# Side-chain swaps in an antibody against a GlsB family membrane protein

The target is a GlsB/YeaQ/YmgE family stress response membrane protein from Pseudomonadota.

Target sequence: MGDHFWPALYPGIIVGLLYGLSLRGFANIVLGTIGGLIGSAIAYWGLVNADLNEGLPSVAGMVALALLGAYGATSLYTRLTKRPPAG

Starting antibody Fv, numbered sequentially along each chain: VH: EVQLQQSGAELVRPGASVKLSCKASGYPFEIHATHWVKQTPVHGLEWIGAIGNIFNAAVYNQKFKGKATLTADISSTTAYMELRSLTSEDSAVYFCISQGFGPTLQYWGQGTTLTVSS VL: DIVMTQSPSSLAVSAGEKVTLSCKSSQSLFDSFLNVNKLAWYQQKPGLSPTLLIYWASNRASGVPDRFTGSGSGTDFTLTITSVQAEDLAVYYCKQSRSLPTFGGGTKLEIK

Predicted structure:
Amino acid sequence: MGDHFWPALYPGIIVGLLYGLSLRGFANIVLGTIGGLIGSAIAYWGLVNADLNEGLPSVAGMVALALLGAYGATSLYTRLTKRPPAG
Amino acid sequence: EVQLQQSGAELVRPGASVKLSCKASGYPFEIHATHWVKQTPVHGLEWIGAIGNIFNAAVYNQKFKGKATLTADISSTTAYMELRSLTSEDSAVYFCISQGFGPTLQYWGQGTTLTVSS
Amino acid sequence: DIVMTQSPSSLAVSAGEKVTLSCKSSQSLFDSFLNVNKLAWYQQKPGLSPTLLIYWASNRASGVPDRFTGSGSGTDFTLTITSVQAEDLAVYYCKQSRSLPTFGGGTKLEIK
Repeated sequence: MGDHFWPALYPGIIVGLLYGLSLRGFANIVLGTIGGLIGSAIAYWGLVNADLNEGLPSVAGMVALALLGAYGATSLYTRLTKRPPAG
Repeated sequence: EVQLQQSGAELVRPGASVKLSCKASGYPFEIHATHWVKQTPVHGLEWIGAIGNIFNAAVYNQKFKGKATLTADISSTTAYMELRSLTSEDSAVYFCISQGFGPTLQYWGQGTTLTVSS
Repeated sequence: DIVMTQSPSSLAVSAGEKVTLSCKSSQSLFDSFLNVNKLAWYQQKPGLSPTLLIYWASNRASGVPDRFTGSGSGTDFTLTITSVQAEDLAVYYCKQSRSLPTFGGGTKLEIK
């Protein structure tokens, strides 16, 4: 990975962490962070290929996909671990 | 068919503003970026800025901050560049460029000639 | 900002001759994530919009004749035309996109 790749992912990692914290629980924190990382890495790939790898468009794209990644990872976990109602 | 149709030539007075348009068709406009470039005989090609169309979020060359404002309208698949406080130095040909997720997914408009006359 | 310096600013050659155009950047254009140098060459014929010739320093765009060869890495790049044709009359620009895009000043190629 290049010298610009990892620092570019830091906002996405932070977004995913904060999203996971808002849902509470260790699993949501971990999955939110991982989902944020994956989403922001996908966004970085697209932004570099579109010659938009700096500035506001880069931040907007990485935050958006970090949120989607965090949402997807935590939602999947909730669906797979949710107990059926006793009723 | 991919098309990038720029607005027609403009003749404007110093101090005015102008809004140039770049109408796209034949590709998924919302997942492209739109870049703008200025061309003069003296300076050649100068990159002005770019906008991520879906986010309507722009980044600018420092030289053009305060001069240019980029916007994109997804519903009309049109990108715009507004140039303000026009001077004779703003007289140029302006190109819009659509850039997708790959170096070859790149389309250039035909150019718009702007003349700022005293 | 990454400054792009092209040389020569202009030249004239006879058809069939080999030409080499230089483009130098103030910083490395290598992107280790993509494992490519983010340098492109454009050809602008009189009265027309620029067209992409070379991307990632050495890859020819679709429809570009084999006589156009891009080479170089890091900060030093060249465009070589091995047998110049009359239709190659144009201004040639290099552009970096490792950071916010910037263009070189251009090289005007004339055919004697």

All structures and binding effects here are computed, not measured, and may be mistaken.

## Heavy-chain G102N

G102N, in CDR-H3, is predicted to improve binding. The starting design has no dependable placement on the target, whereas this variant settles with Asn102 grazing target Asn49. So faint a contact explains little, though replacing flexible glycine may steady the loop. This variant becomes the reference.

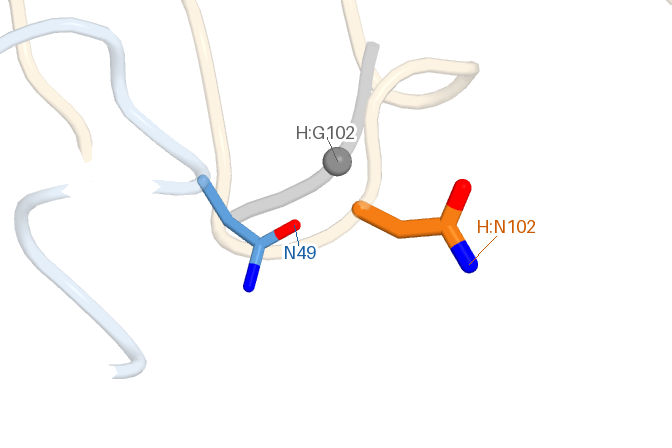
Heavy-chain G102N near target Asn49, with the old side chain gray, the new one orange and target residues blue. Only one of the repeated predictions is pictured each time, with dashes for its possible hydrogen bonds; the description keeps to bonds found in a majority of the models.

## Light-chain S32A, L34I and S99A

Together, S32A, L34I and S99A leave predicted binding about level. In CDR-L1, Ala32 gives up serine's faint contact with target Gly2 and Asp3, while Ile34 keeps leucine's contact with target Val48 and adds Trp45. Ala99 in CDR-L3 stays marginal, skimming target Asn53 and Glu54. The reference stands.

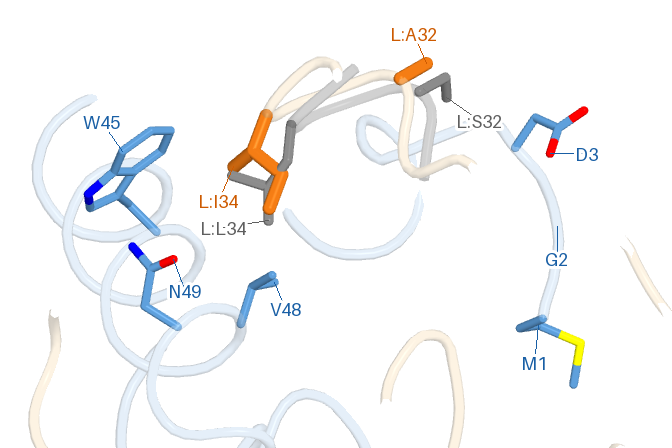
Light-chain L34I and S32A with target Gly2, Asp3, Trp45 and Val48.

## Heavy-chain F55L, light-chain F33Y and L34V

The predicted effect of F55L, F33Y and L34V is neutral. Heavy-chain Leu55, in CDR-H2, keeps phenylalanine's contacts with target Ala60 and Gly61 but trades Ala64 for Pro57. Light-chain Tyr33 still lies against target Phe5, Tyr44 and Trp45, adding a hydrogen bond to the Ala41 backbone. Light-chain Val34 meets target Val48, as leucine does. The extra bond brings no net gain in this combination, and nothing is kept.

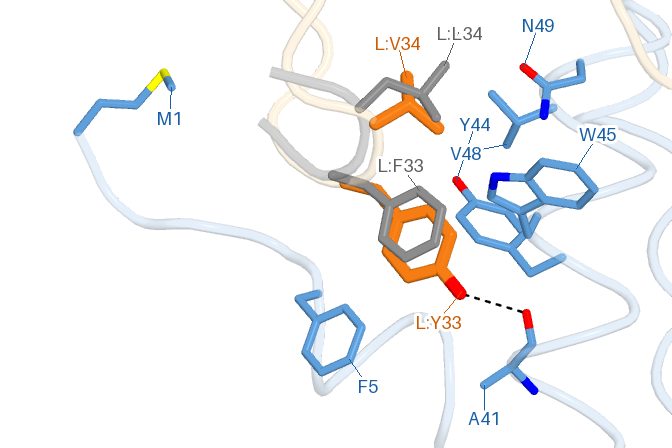
Light-chain F33Y and L34V with target Phe5, Ala41, Tyr44, Trp45 and Val48.

## Heavy-chain G52L and F101S, light-chain L34V

Combining G52L, F101S and L34V is predicted to impair binding, and the antibody's placement becomes uncertain. In the reference, heavy-chain Gly52 skims target Leu52 and Pro57, heavy-chain Phe101 rests on target Trp45 and Gly46, and light-chain Leu34 meets target Val48. Small, polar serine cannot replace an aromatic ring against tryptophan, making F101S a plausible but unproven culprit.

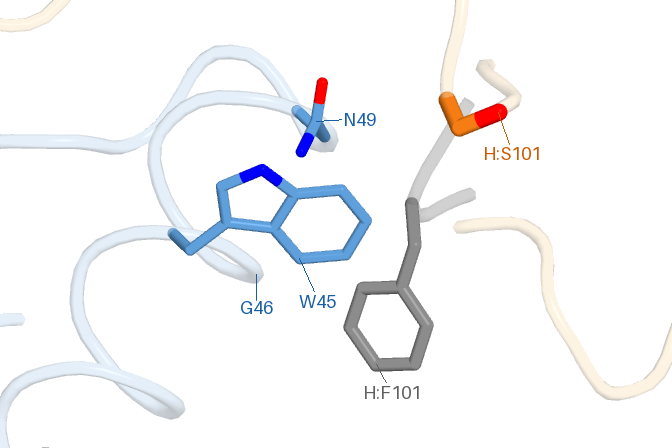
Heavy-chain F101S beside target Trp45, Gly46 and Asn49.

## Heavy-chain Q99R and Q106H, light-chain L34Q

With Q99R, Q106H and L34Q, the variant comes out far behind in the prediction. No reliable arrangement emerges. Arginine brings bulk and charge where heavy-chain Gln99 meets target Ala50, and light-chain Gln34 puts a polar group where leucine meets target Val48. Either could be costly. Heavy-chain Gln106 has no consistent target contact to lose.

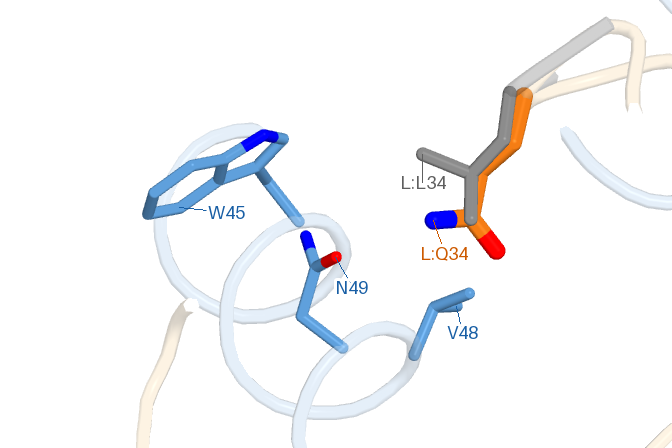
Light-chain L34Q, laid onto the earlier design's pose, near target Trp45, Val48 and Asn49.

## Light-chain D31H and L34V

The CDR-L1 pair D31H and L34V outperforms the reference by a wide margin in silico. Asp31 only brushes target Val48, but His31 nestles against Val48 and Tyr44 and hydrogen-bonds to the tyrosine. A ring that is also polar plausibly suits this greasy helix face better than a carboxylate. Val34 retains leucine's contact with target Val48.

Elsewhere, light-chain Phe33 gains target Ala41, and light-chain Arg98 forms a salt bridge with target Asp3. Both swaps enter the new reference.

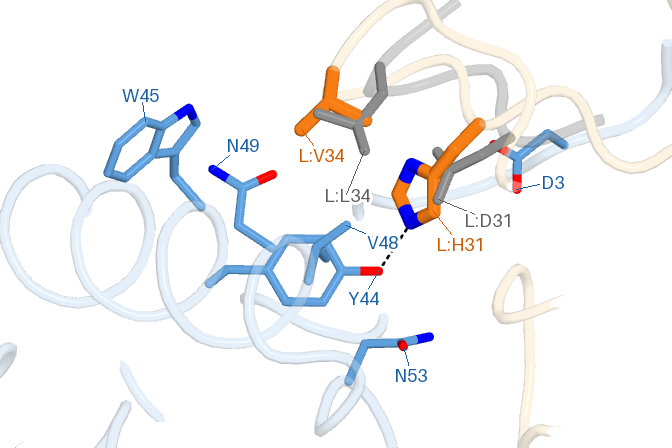
Light-chain D31H and L34V with target Tyr44, Trp45 and Val48.

## Heavy-chain A58S and Q99T

The predicted effect of A58S with Q99T is strongly negative. In the reference, Ala58 in CDR-H2 sits at the fringe of target Leu56 and Pro57, and Gln99 in CDR-H3 leans on target Ala50. One swap adds polarity and the other shortens a contacting side chain, but the variant is too uncertainly placed to show which matters.

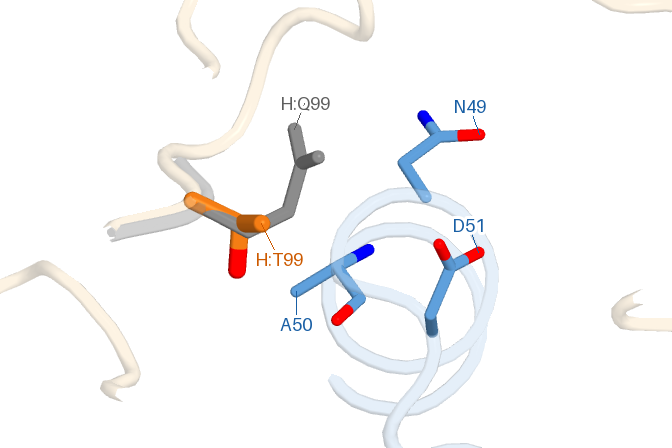
Heavy-chain Q99T, laid onto the earlier design's pose, near target Asn49, Ala50 and Asp51.

## Heavy-chain Q99T

On its own, Q99T also underperforms badly in silico. Again the complex is poorly defined, so this swap could account for the previous result without A58S. In this setting, short, branched threonine apparently cannot stand in for glutamine against target Ala50.

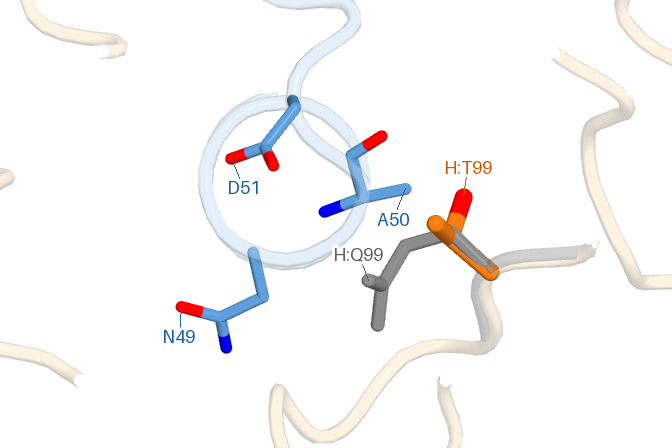
Heavy-chain Q99T alone, overlaid on the earlier design's pose, with target Asn49, Ala50 and Asp51.

## Heavy-chain G52S, light-chain K38H

G52S and K38H are predicted to impair binding severely. Heavy-chain Ser52 makes firmer contact with target Pro57 than glycine does. Light-chain Lys38, in CDR-L1, lies against target Val48, hydrogen-bonds to its backbone and forms a salt bridge with Asp51. Shorter and mostly uncharged, His38 keeps only the packing. The lost polar bonds are the likelier cause, though neither swap is tested alone.

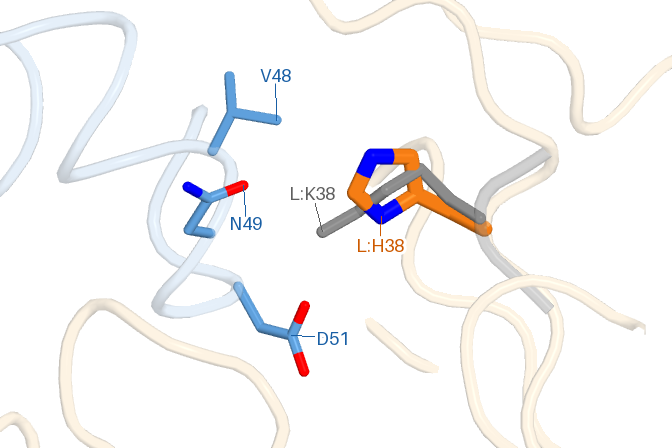
Light-chain K38H with target Val48, Asn49 and Asp51.

## Heavy-chain F55L

F55L alone makes no clear difference in the prediction. Leucine again holds target Ala60 and Gly61 while exchanging Ala64 for Pro57. These small target residues seem to accept either hydrophobic side chain. The reference keeps Phe55.

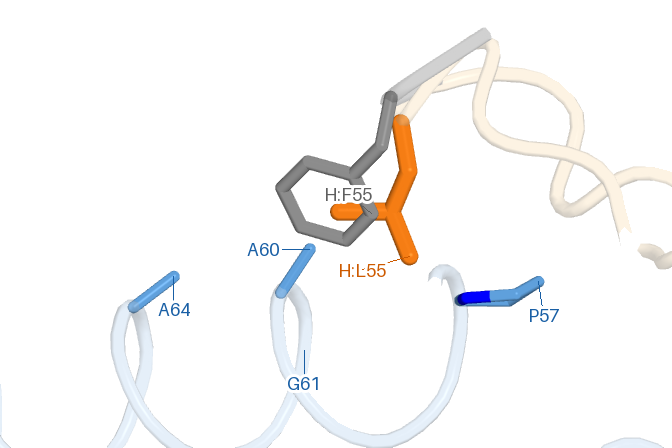
Heavy-chain F55L with target Pro57, Ala60, Gly61 and Ala64.

## Heavy-chain A58I, light-chain R98V

A58I with R98V comes out far behind in the prediction, with no trustworthy placement. Light-chain Arg98, in CDR-L3, has a salt bridge to target Asp3 and a backbone hydrogen bond to Asn53, and valine cannot supply the charge. Heavy-chain Ile58 adds bulk where alanine just reaches target Leu56 and Pro57. Either swap could be responsible.

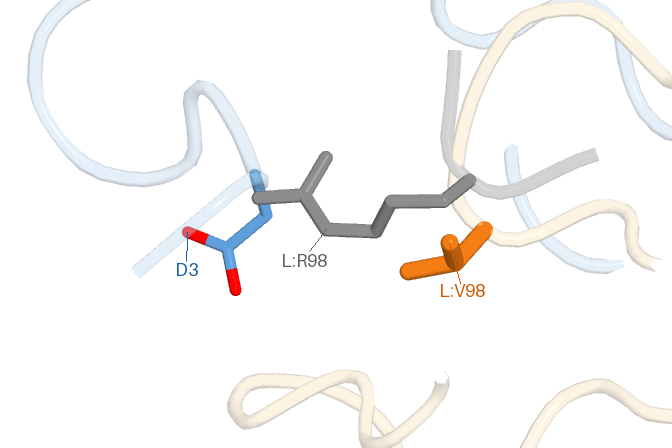
Light-chain R98V near target Asp3.

## Light-chain V34L

Restoring leucine with V34L has a strongly negative predicted effect. Both side chains contact target Val48, but with leucine, light-chain Phe33 loses target Ala41 and light-chain Lys38 no longer presses against Val48. The smaller valine probably lets its neighbours sit closer. Since this variant retains His31, D31H alone does not explain the earlier gain, and Val34 stays.

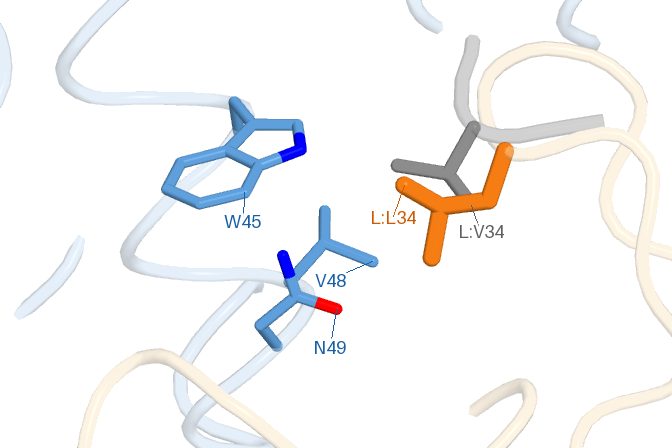
Light-chain V34L with target Trp45, Val48 and Asn49.

## Heavy-chain G52L, F55L and Q99T

The trio G52L, F55L and Q99T is predicted to improve binding. Leu52 rests on target Pro57, which glycine only skims, while Leu55 keeps just Ala60 of phenylalanine's partners. Thr99 retains the contact with target Ala50 and adds a hydrogen bond to its backbone. Heavy-chain Pro103 gains target Asn49, and heavy-chain Ala33 loses target Leu52.

Individually, Q99T is very unfavorable in the prediction and F55L is neutral, while G52L has appeared only in a losing combination. Perhaps the CDR-H2 swaps shift the fit enough for threonine to reach the backbone. No single swap can take the credit, and all three join the reference.

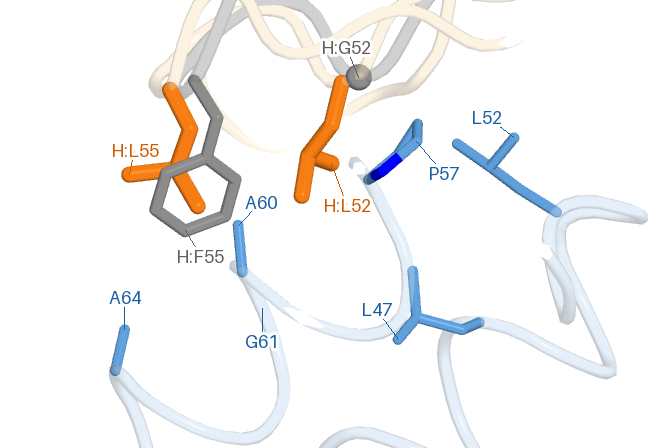
Heavy-chain F55L and G52L with target Leu52, Pro57, Ala60 and Gly61.

## Heavy-chain L52I and F101G, light-chain S99G

In silico, L52I, F101G and S99G underperform heavily. Heavy-chain Gly101 preserves the backbone hydrogen bond to target Asn49 but loses phenylalanine's contact with Trp45, again suggesting that the ring matters. Heavy-chain Ile52 keeps target Pro57 and adds target Leu52, which heavy-chain Ala50 also gains. However, heavy-chain Ala57 and Val59 lose target Leu56 and Gly55, respectively, so CDR-H2 may share the blame. Light-chain Gly99 is as peripheral as serine.

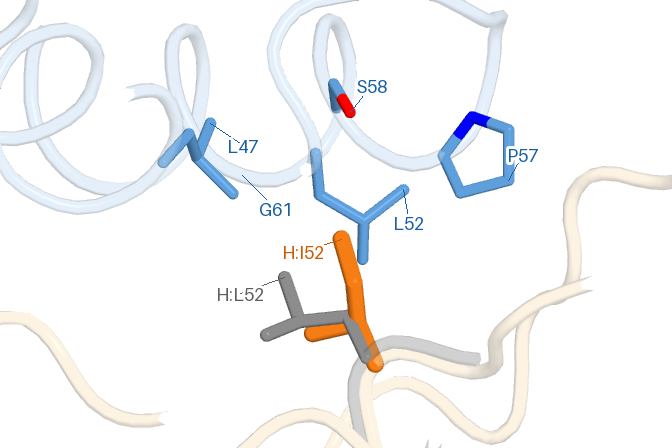
Heavy-chain L52I with target Leu47, Leu52, Pro57 and Gly61.

## Heavy-chain L52D and V59I

The prediction puts L52D with V59I far behind the reference. Asp52 only grazes target Leu52 and Pro57, giving up leucine's close fit to the proline and bringing charge to a nonpolar patch, a likely cost. Ile59 keeps target Pro57 but trades Gly55 for Glu54, and heavy-chain Ala57 loses target Leu56. Neither swap is kept.

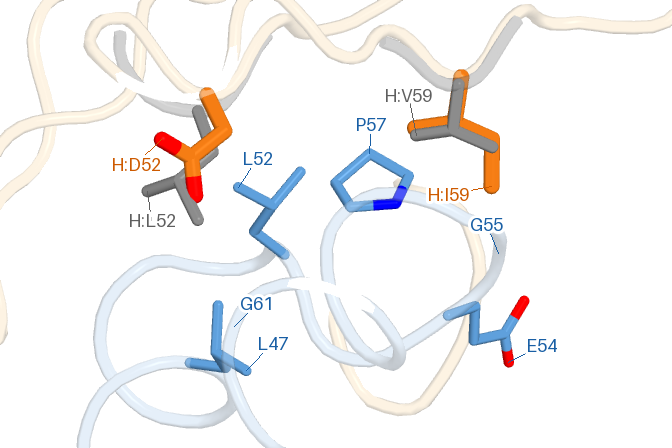
Heavy-chain V59I and L52D with target Leu52, Glu54, Gly55 and Pro57.

## The best design and what the target wants

The best design carries heavy-chain G52L, F55L, Q99T and G102N with light-chain D31H and L34V. It comes out far ahead of the start in the prediction, with a moderately confident modelled interface.

Final sequence: VH: EVQLQQSGAELVRPGASVKLSCKASGYPFEIHATHWVKQTPVHGLEWIGAILNILNAAVYNQKFKGKATLTADISSTTAYMELRSLTSEDSAVYFCISTGFNPTLQYWGQGTTLTVSS VL: DIVMTQSPSSLAVSAGEKVTLSCKSSQSLFHSFVNVNKLAWYQQKPGLSPTLLIYWASNRASGVPDRFTGSGSGTDFTLTITSVQAEDLAVYYCKQSRSLPTFGGGTKLEIK

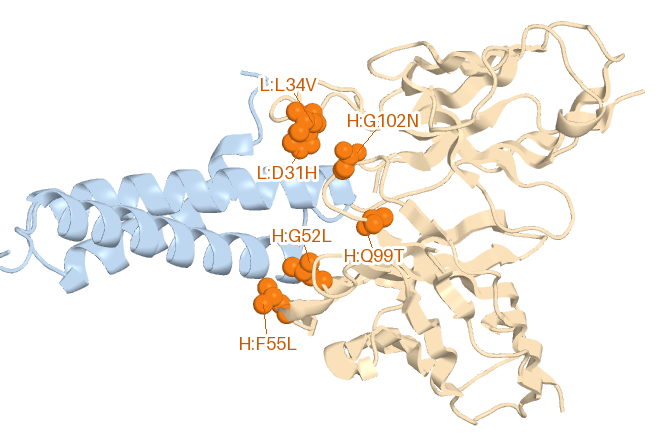
The whole final complex, with the target pale blue, the binder pale orange and side chains that differ from the start as orange spheres.

Against the target helix bearing Tyr44, Trp45 and Val48, the predictions favor rings at light-chain His31 and Phe33 and heavy-chain Phe101, with a compact valine at light-chain 34 alongside His31.

Around target Ala50 and Asp51, they favor polar partners. Light-chain Lys38 and Lys95 form salt bridges with Asp51, and light-chain Ser97 hydrogen-bonds to it. Heavy-chain His35 and Thr99 bond to the Ala50 backbone, though threonine is favored only together with heavy-chain Leu52 and Leu55. Those leucines, with heavy-chain Ala57 and Val59, give nonpolar cover to the target stretch from Gly55 to Ala60. Heavy-chain Asn102 is worth keeping, despite its slight contact.

The predictions argue against returning light-chain 34 to leucine or introducing heavy-chain Q99T alone. Less certainly, because the swaps come in groups, they disfavor shrinking heavy-chain Phe101, removing the charge of light-chain Lys38 or Arg98, and placing an acid at heavy-chain 52.